The target was a GntR family regulatory protein from Kibdelosporangium aridum.

Target sequence: MVLPRALYERVADDLAARITFGDIPPGTWLPGERDLAREYAVSPQTVHKAVGLLFEWRLVRTVRTKGALVLSLHE

Starting binder sequence: MSEEQRRAKEELARILAKYLKDSKEFEGMSEEEIARKLEEIMSFMIEHQGFNVEAFLRLSKLNPEVGAEIFFKRLEKAERAMREYEASQ

In silico complex, binder last:
Amino acid sequence: MVLPRALYERVADDLAARITFGDIPPGTWLPGERDLAREYAVSPQTVHKAVGLLFEWRLVRTVRTKGALVLSLHE
Amino acid sequence: MSEEQRRAKEELARILAKYLKDSKEFEGMSEEEIARKLEEIMSFMIEHQGFNVEAFLRLSKLNPEVGAEIFFKRLEKAERAMREYEASQ
């Protein structure tokens, strides 16, 4: 293990890859946190923390009642 | 591609080459040869796949080992896509 990371950090890393490589395009929404929890087989709390990292890395903007919007290349 | 994207690509390639030089994928290649190969693949991803090189550079500066691991996991698929695109031209 070269990189000791918590579970939520690993989820955030994978989502960051999907965003930065264009699998989840700018201007689209992340899957809902419940759907992501199911996809990654983790708790909703873990996903919530992971999305928090994406916000801190400025990969998403959170929008109340709608979720997390993937930011464009110029924002 | 923009000048900002080009500069980010060049810097990112140098960072990633340092962390990838010990992998079997790049056996026998110098850091500079690795960086040039990564730049070629990144140019394709920027122009054709929506790769956000500036955001990825920011991530890689914060944690280069994570950046290298993420990039390496995507490398084979990206290179295959590039070769298929080139064959269609």

All structures and binding outcomes described here were computed, and none was measured.

## Step 1: Positions 51, 65 and 74

Changing the binder's Phe51 to His, Glu65 to Asp and Arg74 to Glu was predicted to be harmful. The loop residue His51 kept its contact with target Phe21 and added a hydrogen bond to the target's Thr20 backbone, while Asp65 settled against target Leu3. On helix 4, Glu74 still lay against target Ala17 and Phe21, but the arginine's salt bridge to target Asp23 was gone. That charge reversal may have outweighed the new contacts, although it was not tested alone. The starting design remained the parent.

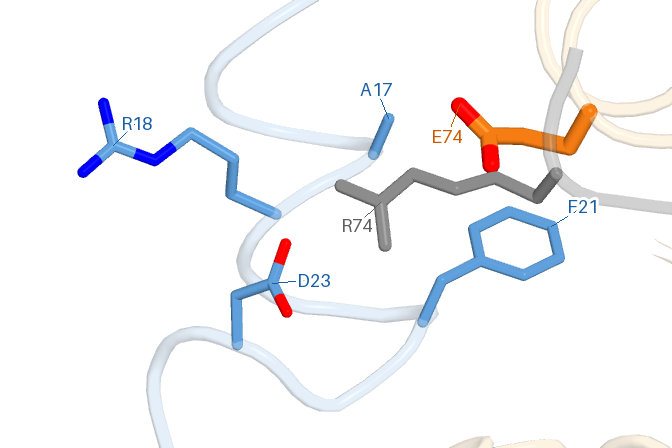
Arg74 to Glu, with the old side chain in gray, the new one in orange, and target Ala17, Arg18, Phe21 and Asp23 in blue. Throughout, dashed lines are the polar contacts of just the one model drawn; a bond that most other predictions lack is treated as absent in the text.

## Step 2: Position 55

Ala55 to Trp, on helix 3, scored far below the parent. The alanine had only grazed target Thr20 and Leu59, and with tryptophan the binder could not be placed reliably. The large indole ring probably lacked room there.

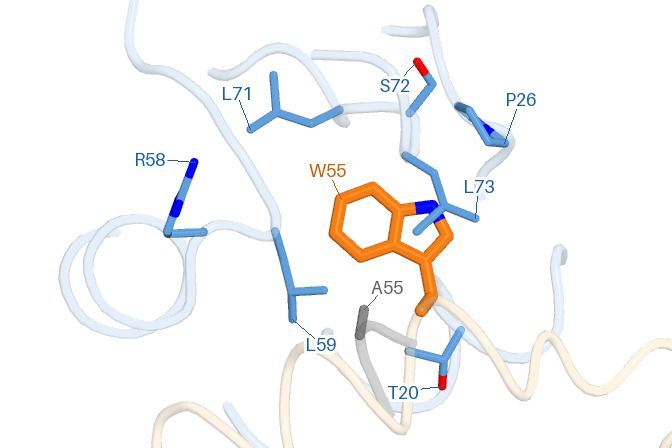
Ala55 to Trp near target Thr20, Leu59, Leu71 and Leu73.

## Step 3: Positions 51, 65 and 74 again

Together, Phe51 to Trp, Glu65 to Lys and Arg74 to Asn severely underperformed in silico. No dependable pose emerged, so the new contacts could not be read. Neutral asparagine cannot form a salt bridge with target Asp23, and tryptophan may have crowded target Phe21, but neither effect was isolated.

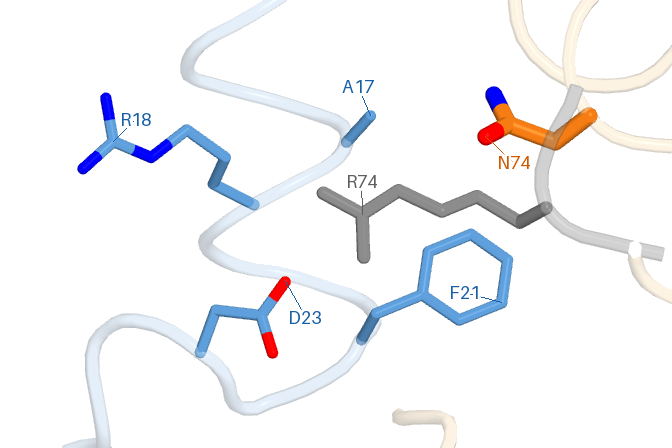
Arg74 to Asn beside target Ala17, Arg18, Phe21 and Asp23.

## Step 4: Position 19

The modelled interface improved with Tyr19 to Gln, on helix 1, and this design became the parent. Tyrosine had made no lasting contact, and glutamine only brushed target Met1, so the benefit was probably indirect. Binder Leu20 now packed against target Met1, binder Val66 traded target Arg5 for Trp57, and the binder's Arg58 formed a hydrogen bond to the backbone of the target's own Arg58.

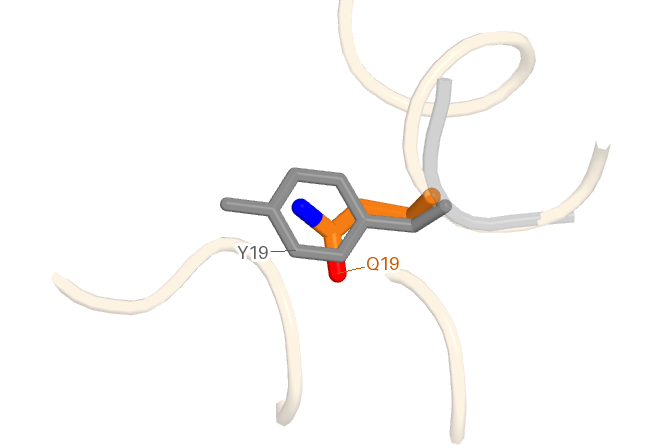
Tyr19 to Gln, with the old binder overlaid on the new pose and no target residue near enough to draw.

## Step 5: Position 55 again

Ala55 to Val scored about level with the parent and was not kept. Valine reached target Leu73, while the packing between binder Arg58 and target Arg58 was lost. The site apparently tolerated a modest increase in size, though not a tryptophan.

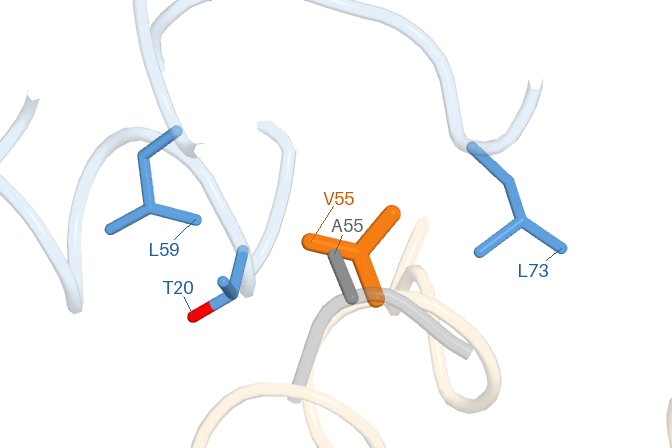
Ala55 to Val among target Thr20, Leu59 and Leu73.

## Step 6: Positions 42, 54 and 69

A design combining Met42 to Ile, Glu54 to Phe and Glu69 to Ser outperformed the parent in silico, and all three substitutions were carried forward. Position 42, on helix 2, had no steady contact before or after. On helix 3, Phe54 met target Leu73 as the glutamate had, but offered it a nonpolar ring. On helix 4, the small Ser69 rested against target Leu3, which Glu69 had only skimmed, and binder Phe51 gained contact with target Thr20. Removing two charges beside leucines plausibly helped, but no single substitution could take the credit.

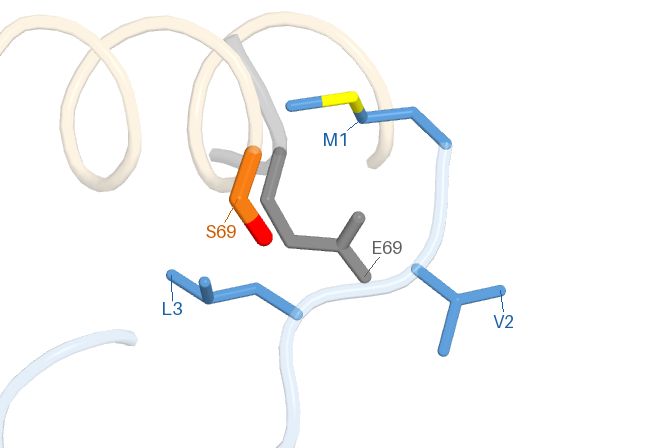
Glu69 to Ser next to target Met1, Val2 and Leu3.

## Step 7: Positions 4, 20 and 49

With Glu4 to Gln, Leu20 to Met and Gln49 to Phe, the modelled interface deteriorated. On helix 1, Gln4 lost a faint contact with target His74, and Met20 touched target Met1 more loosely than leucine had. Phe49, on helix 2, stayed at the fringe of target Phe21 and Gly22, and binder Ser69 slipped off target Leu3. Looser packing around the target's N-terminus may explain the decline.

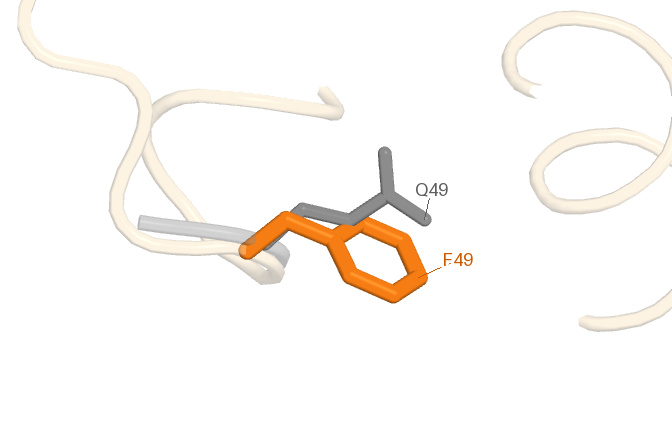
Gln49 to Phe, with no target residue close enough to show.

## Step 8: Positions 54, 69 and 70

Phe54 to Glu, Ser69 to Glu and Ile70 to Val were jointly predicted to be very harmful. The contacts did not show why, since all three positions kept their target partners: Leu73 for 54, Leu3 for 69, and Asp13 and Ala17 for 70. The two restored charges and valine's shorter side chain could each have contributed.

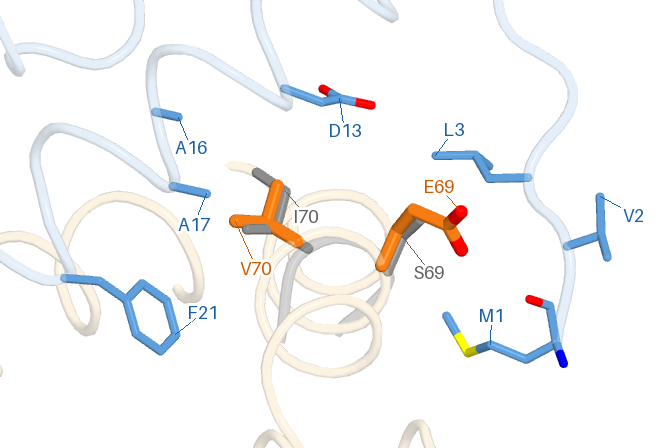
Ile70 to Val and Ser69 to Glu, with target residues including Leu3, Asp13 and Ala17.

## Step 9: Position 58

Changing the binder's Arg58 to Phe, on helix 3, gave a design that scored above the parent and replaced it. The arginine had packed against target Arg58 and hydrogen-bonded to its backbone. Phenylalanine gave up that bond, kept the packing and added contact with target Trp57. Pairing two aromatic side chains and removing a positive charge from beside another probably outweighed the lost bond.

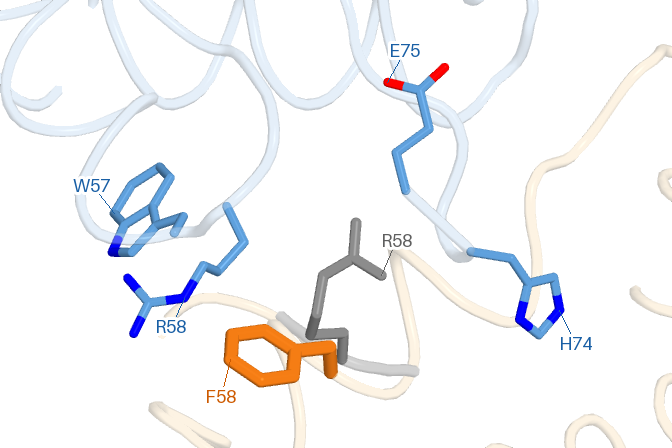
Binder Arg58 to Phe beside target Trp57, Arg58, His74 and Glu75.

## Step 10: Position 23

Ser23 to Glu was predicted to be harmless but no advance, so the parent stayed. The serine, in a loop, had no stable contact, whereas glutamate lay against target Met1 and hydrogen-bonded to its backbone. A bond to a chain end, which is often mobile and exposed to water, may be worth little.

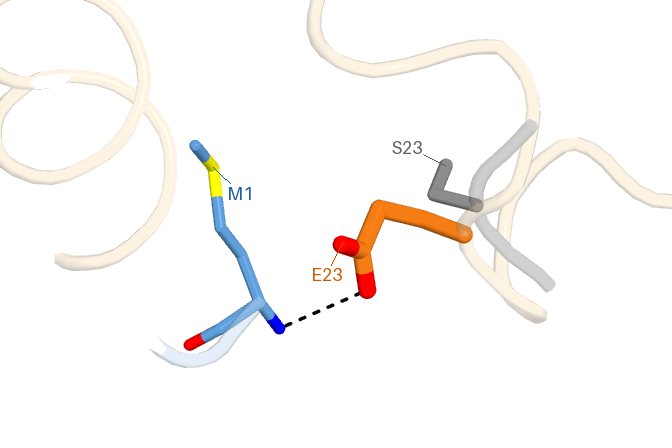
Ser23 to Glu with target Met1.

## Step 11: Position 56

The modelled interface deteriorated sharply with Phe56 to Ala. From helix 3, the ring had covered both Thr20 and Phe21 of the target, while alanine reached only Thr20. This suggested that the contact between the two phenylalanines was an important anchor.

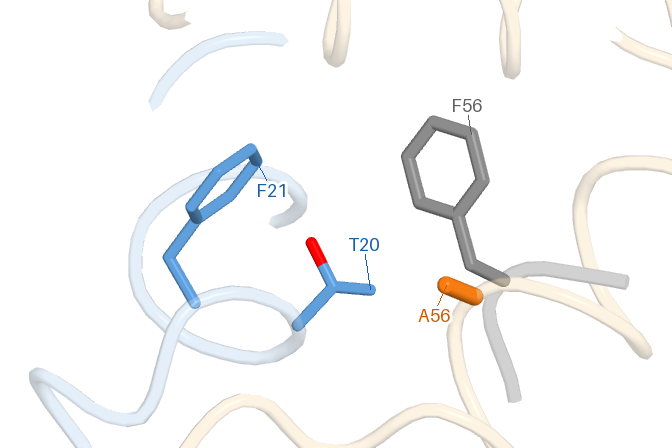
Phe56 to Ala near target Thr20 and Phe21.

## Step 12: Position 49

Gln49 to Arg left the design scoring much like the parent, and was not adopted. Both side chains made only glancing contact with target Phe21 and Gly22, so the added charge seemingly had little to act on.

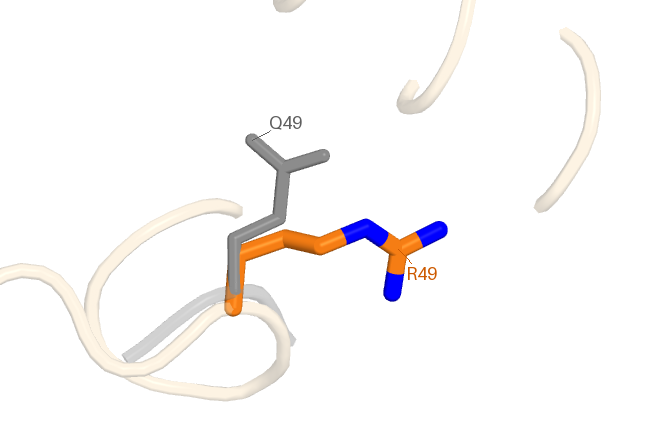
Gln49 to Arg, with no target residue within drawing range.

## Step 13: Position 70

Ile70 to Asn underperformed the parent in silico by a wide margin. Isoleucine had spanned target Asp13 and Ala17 from helix 4, and asparagine retained only Ala17. Binder Val66 left target Trp57 for Asp13, while binder Leu20 and Glu65 lost target Met1 and Leu3, respectively. A polar amide was probably a poor replacement for the hydrophobic side chain, unsettling nearby packing as well.

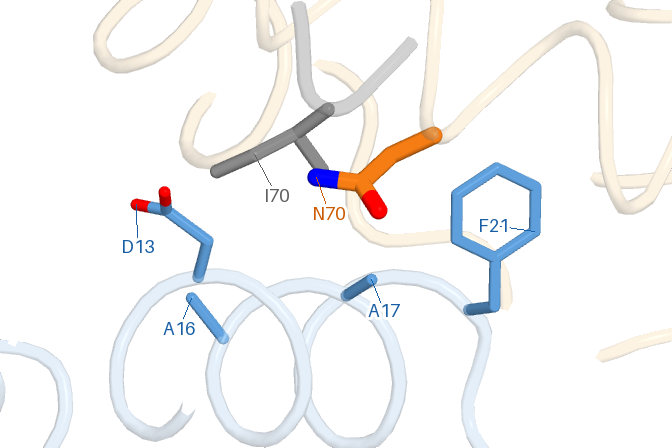
Ile70 to Asn facing target Asp13, Ala16, Ala17 and Phe21.

## Step 14: Position 56 again

With Phe56 to Leu, the design scored far below the parent. Like alanine, leucine kept target Thr20 but lost Phe21, and binder Ser69 also parted from target Leu3. Hydrophobicity alone thus appeared insufficient, and the reach or flat face of the ring was probably needed.

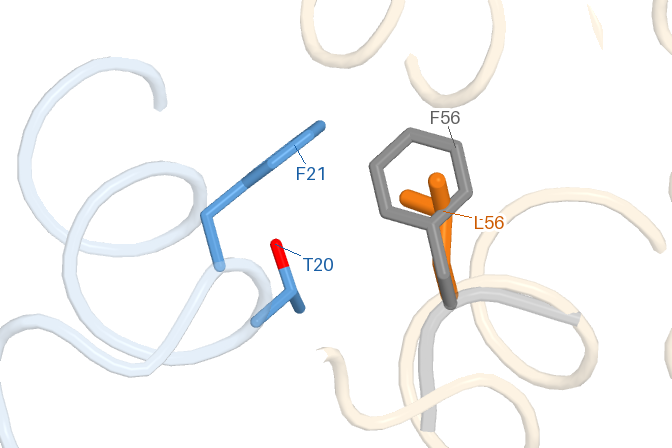
Phe56 to Leu alongside target Thr20 and Phe21.

## Step 15: Position 58 again

Phe58 to Ile was predicted to be harmful. Isoleucine stayed against target Arg58 and picked up Glu75, but no longer met Trp57. Elsewhere, binder Leu20 lost target Met1, and binder Phe71 lost target Phe21. Since isoleucine is also uncharged, phenylalanine's advantage here likely involved its contact with the target's tryptophan.

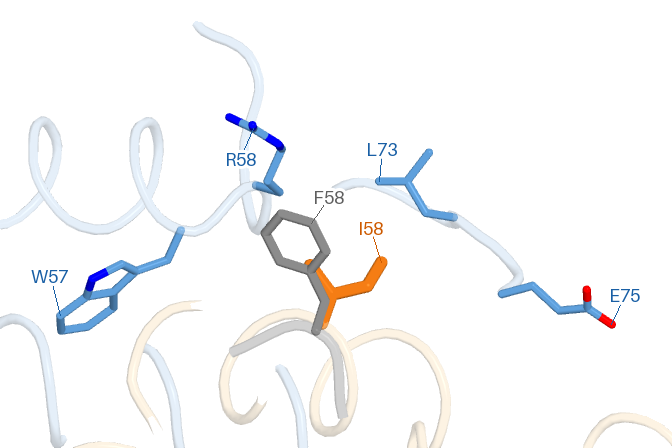
Phe58 to Ile with target Trp57, Arg58, Leu73 and Glu75.

## Step 16: Positions 19, 54 and 58

Returning Gln19 to Tyr, Phe54 to Glu and Phe58 to Arg produced a design that underperformed the parent in silico. Either residue at position 19 merely brushed target Met1. Phe54 had lain against target His74 in this parent, whereas Glu54 met target Leu73. Binder Arg58 regained its hydrogen bond to the backbone of target Arg58 but lost target Trp57. This agreed with step 9, although the three effects could not be separated.

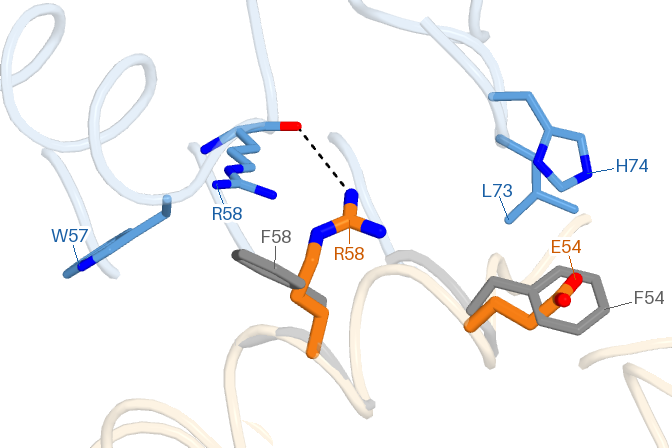
Phe58 to Arg and Phe54 to Glu near target Trp57, Arg58, Leu73 and His74.

## The final design and what the predictions favored

The best design was that of step 9, carrying Tyr19 to Gln, Met42 to Ile, Glu54 to Phe, Arg58 to Phe and Glu69 to Ser. It scored far above the start, and its interface was predicted with confidence.

Final binder sequence: MSEEQRRAKEELARILAKQLKDSKEFEGMSEEEIARKLEEIISFMIEHQGFNVFAFLFLSKLNPEVGASIFFKRLEKAERAMREYEASQ

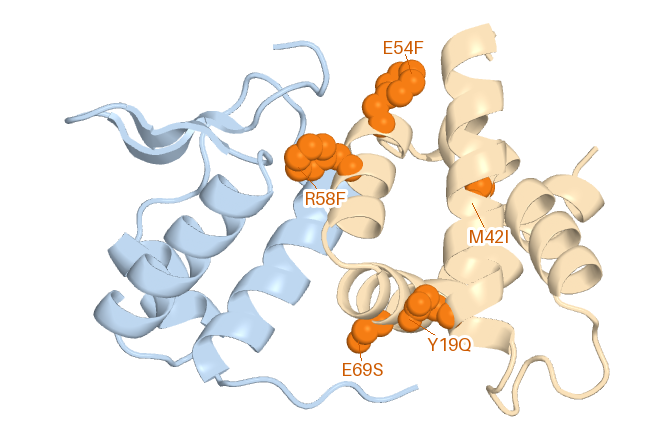
The whole final complex, with the target in pale blue, the binder in pale orange and the side chains that differ from the start as orange spheres.

The predictions favored a hydrophobic cluster around the target's Ala17, Thr20 and Phe21. The binder supplied it with Met45, Phe51, Phe56, Ile70 and Phe71, supported by a backbone hydrogen bond from Asn52 to target Thr20. The clearest preferences were for an aromatic ring at position 56 and a hydrophobic side chain such as isoleucine at 70. Binder Arg74, with its salt bridge to target Asp23, also looked worth keeping, though it was never changed alone.

At a second patch, target Trp57 was met by binder Phe58, Leu59, Leu62 and Val66, with an aromatic ring preferred at 58. Glutamine was favored over tyrosine at binder position 19, while Phe54 and Ser69 had support only from combined substitutions.

The predictions argued against very bulky residues at binder position 55, smaller aliphatic ones at 56, arginine or isoleucine at 58 and a polar amide at 70. They generally rewarded well-fitted nonpolar packing more than extra hydrogen bonds to the target's backbone.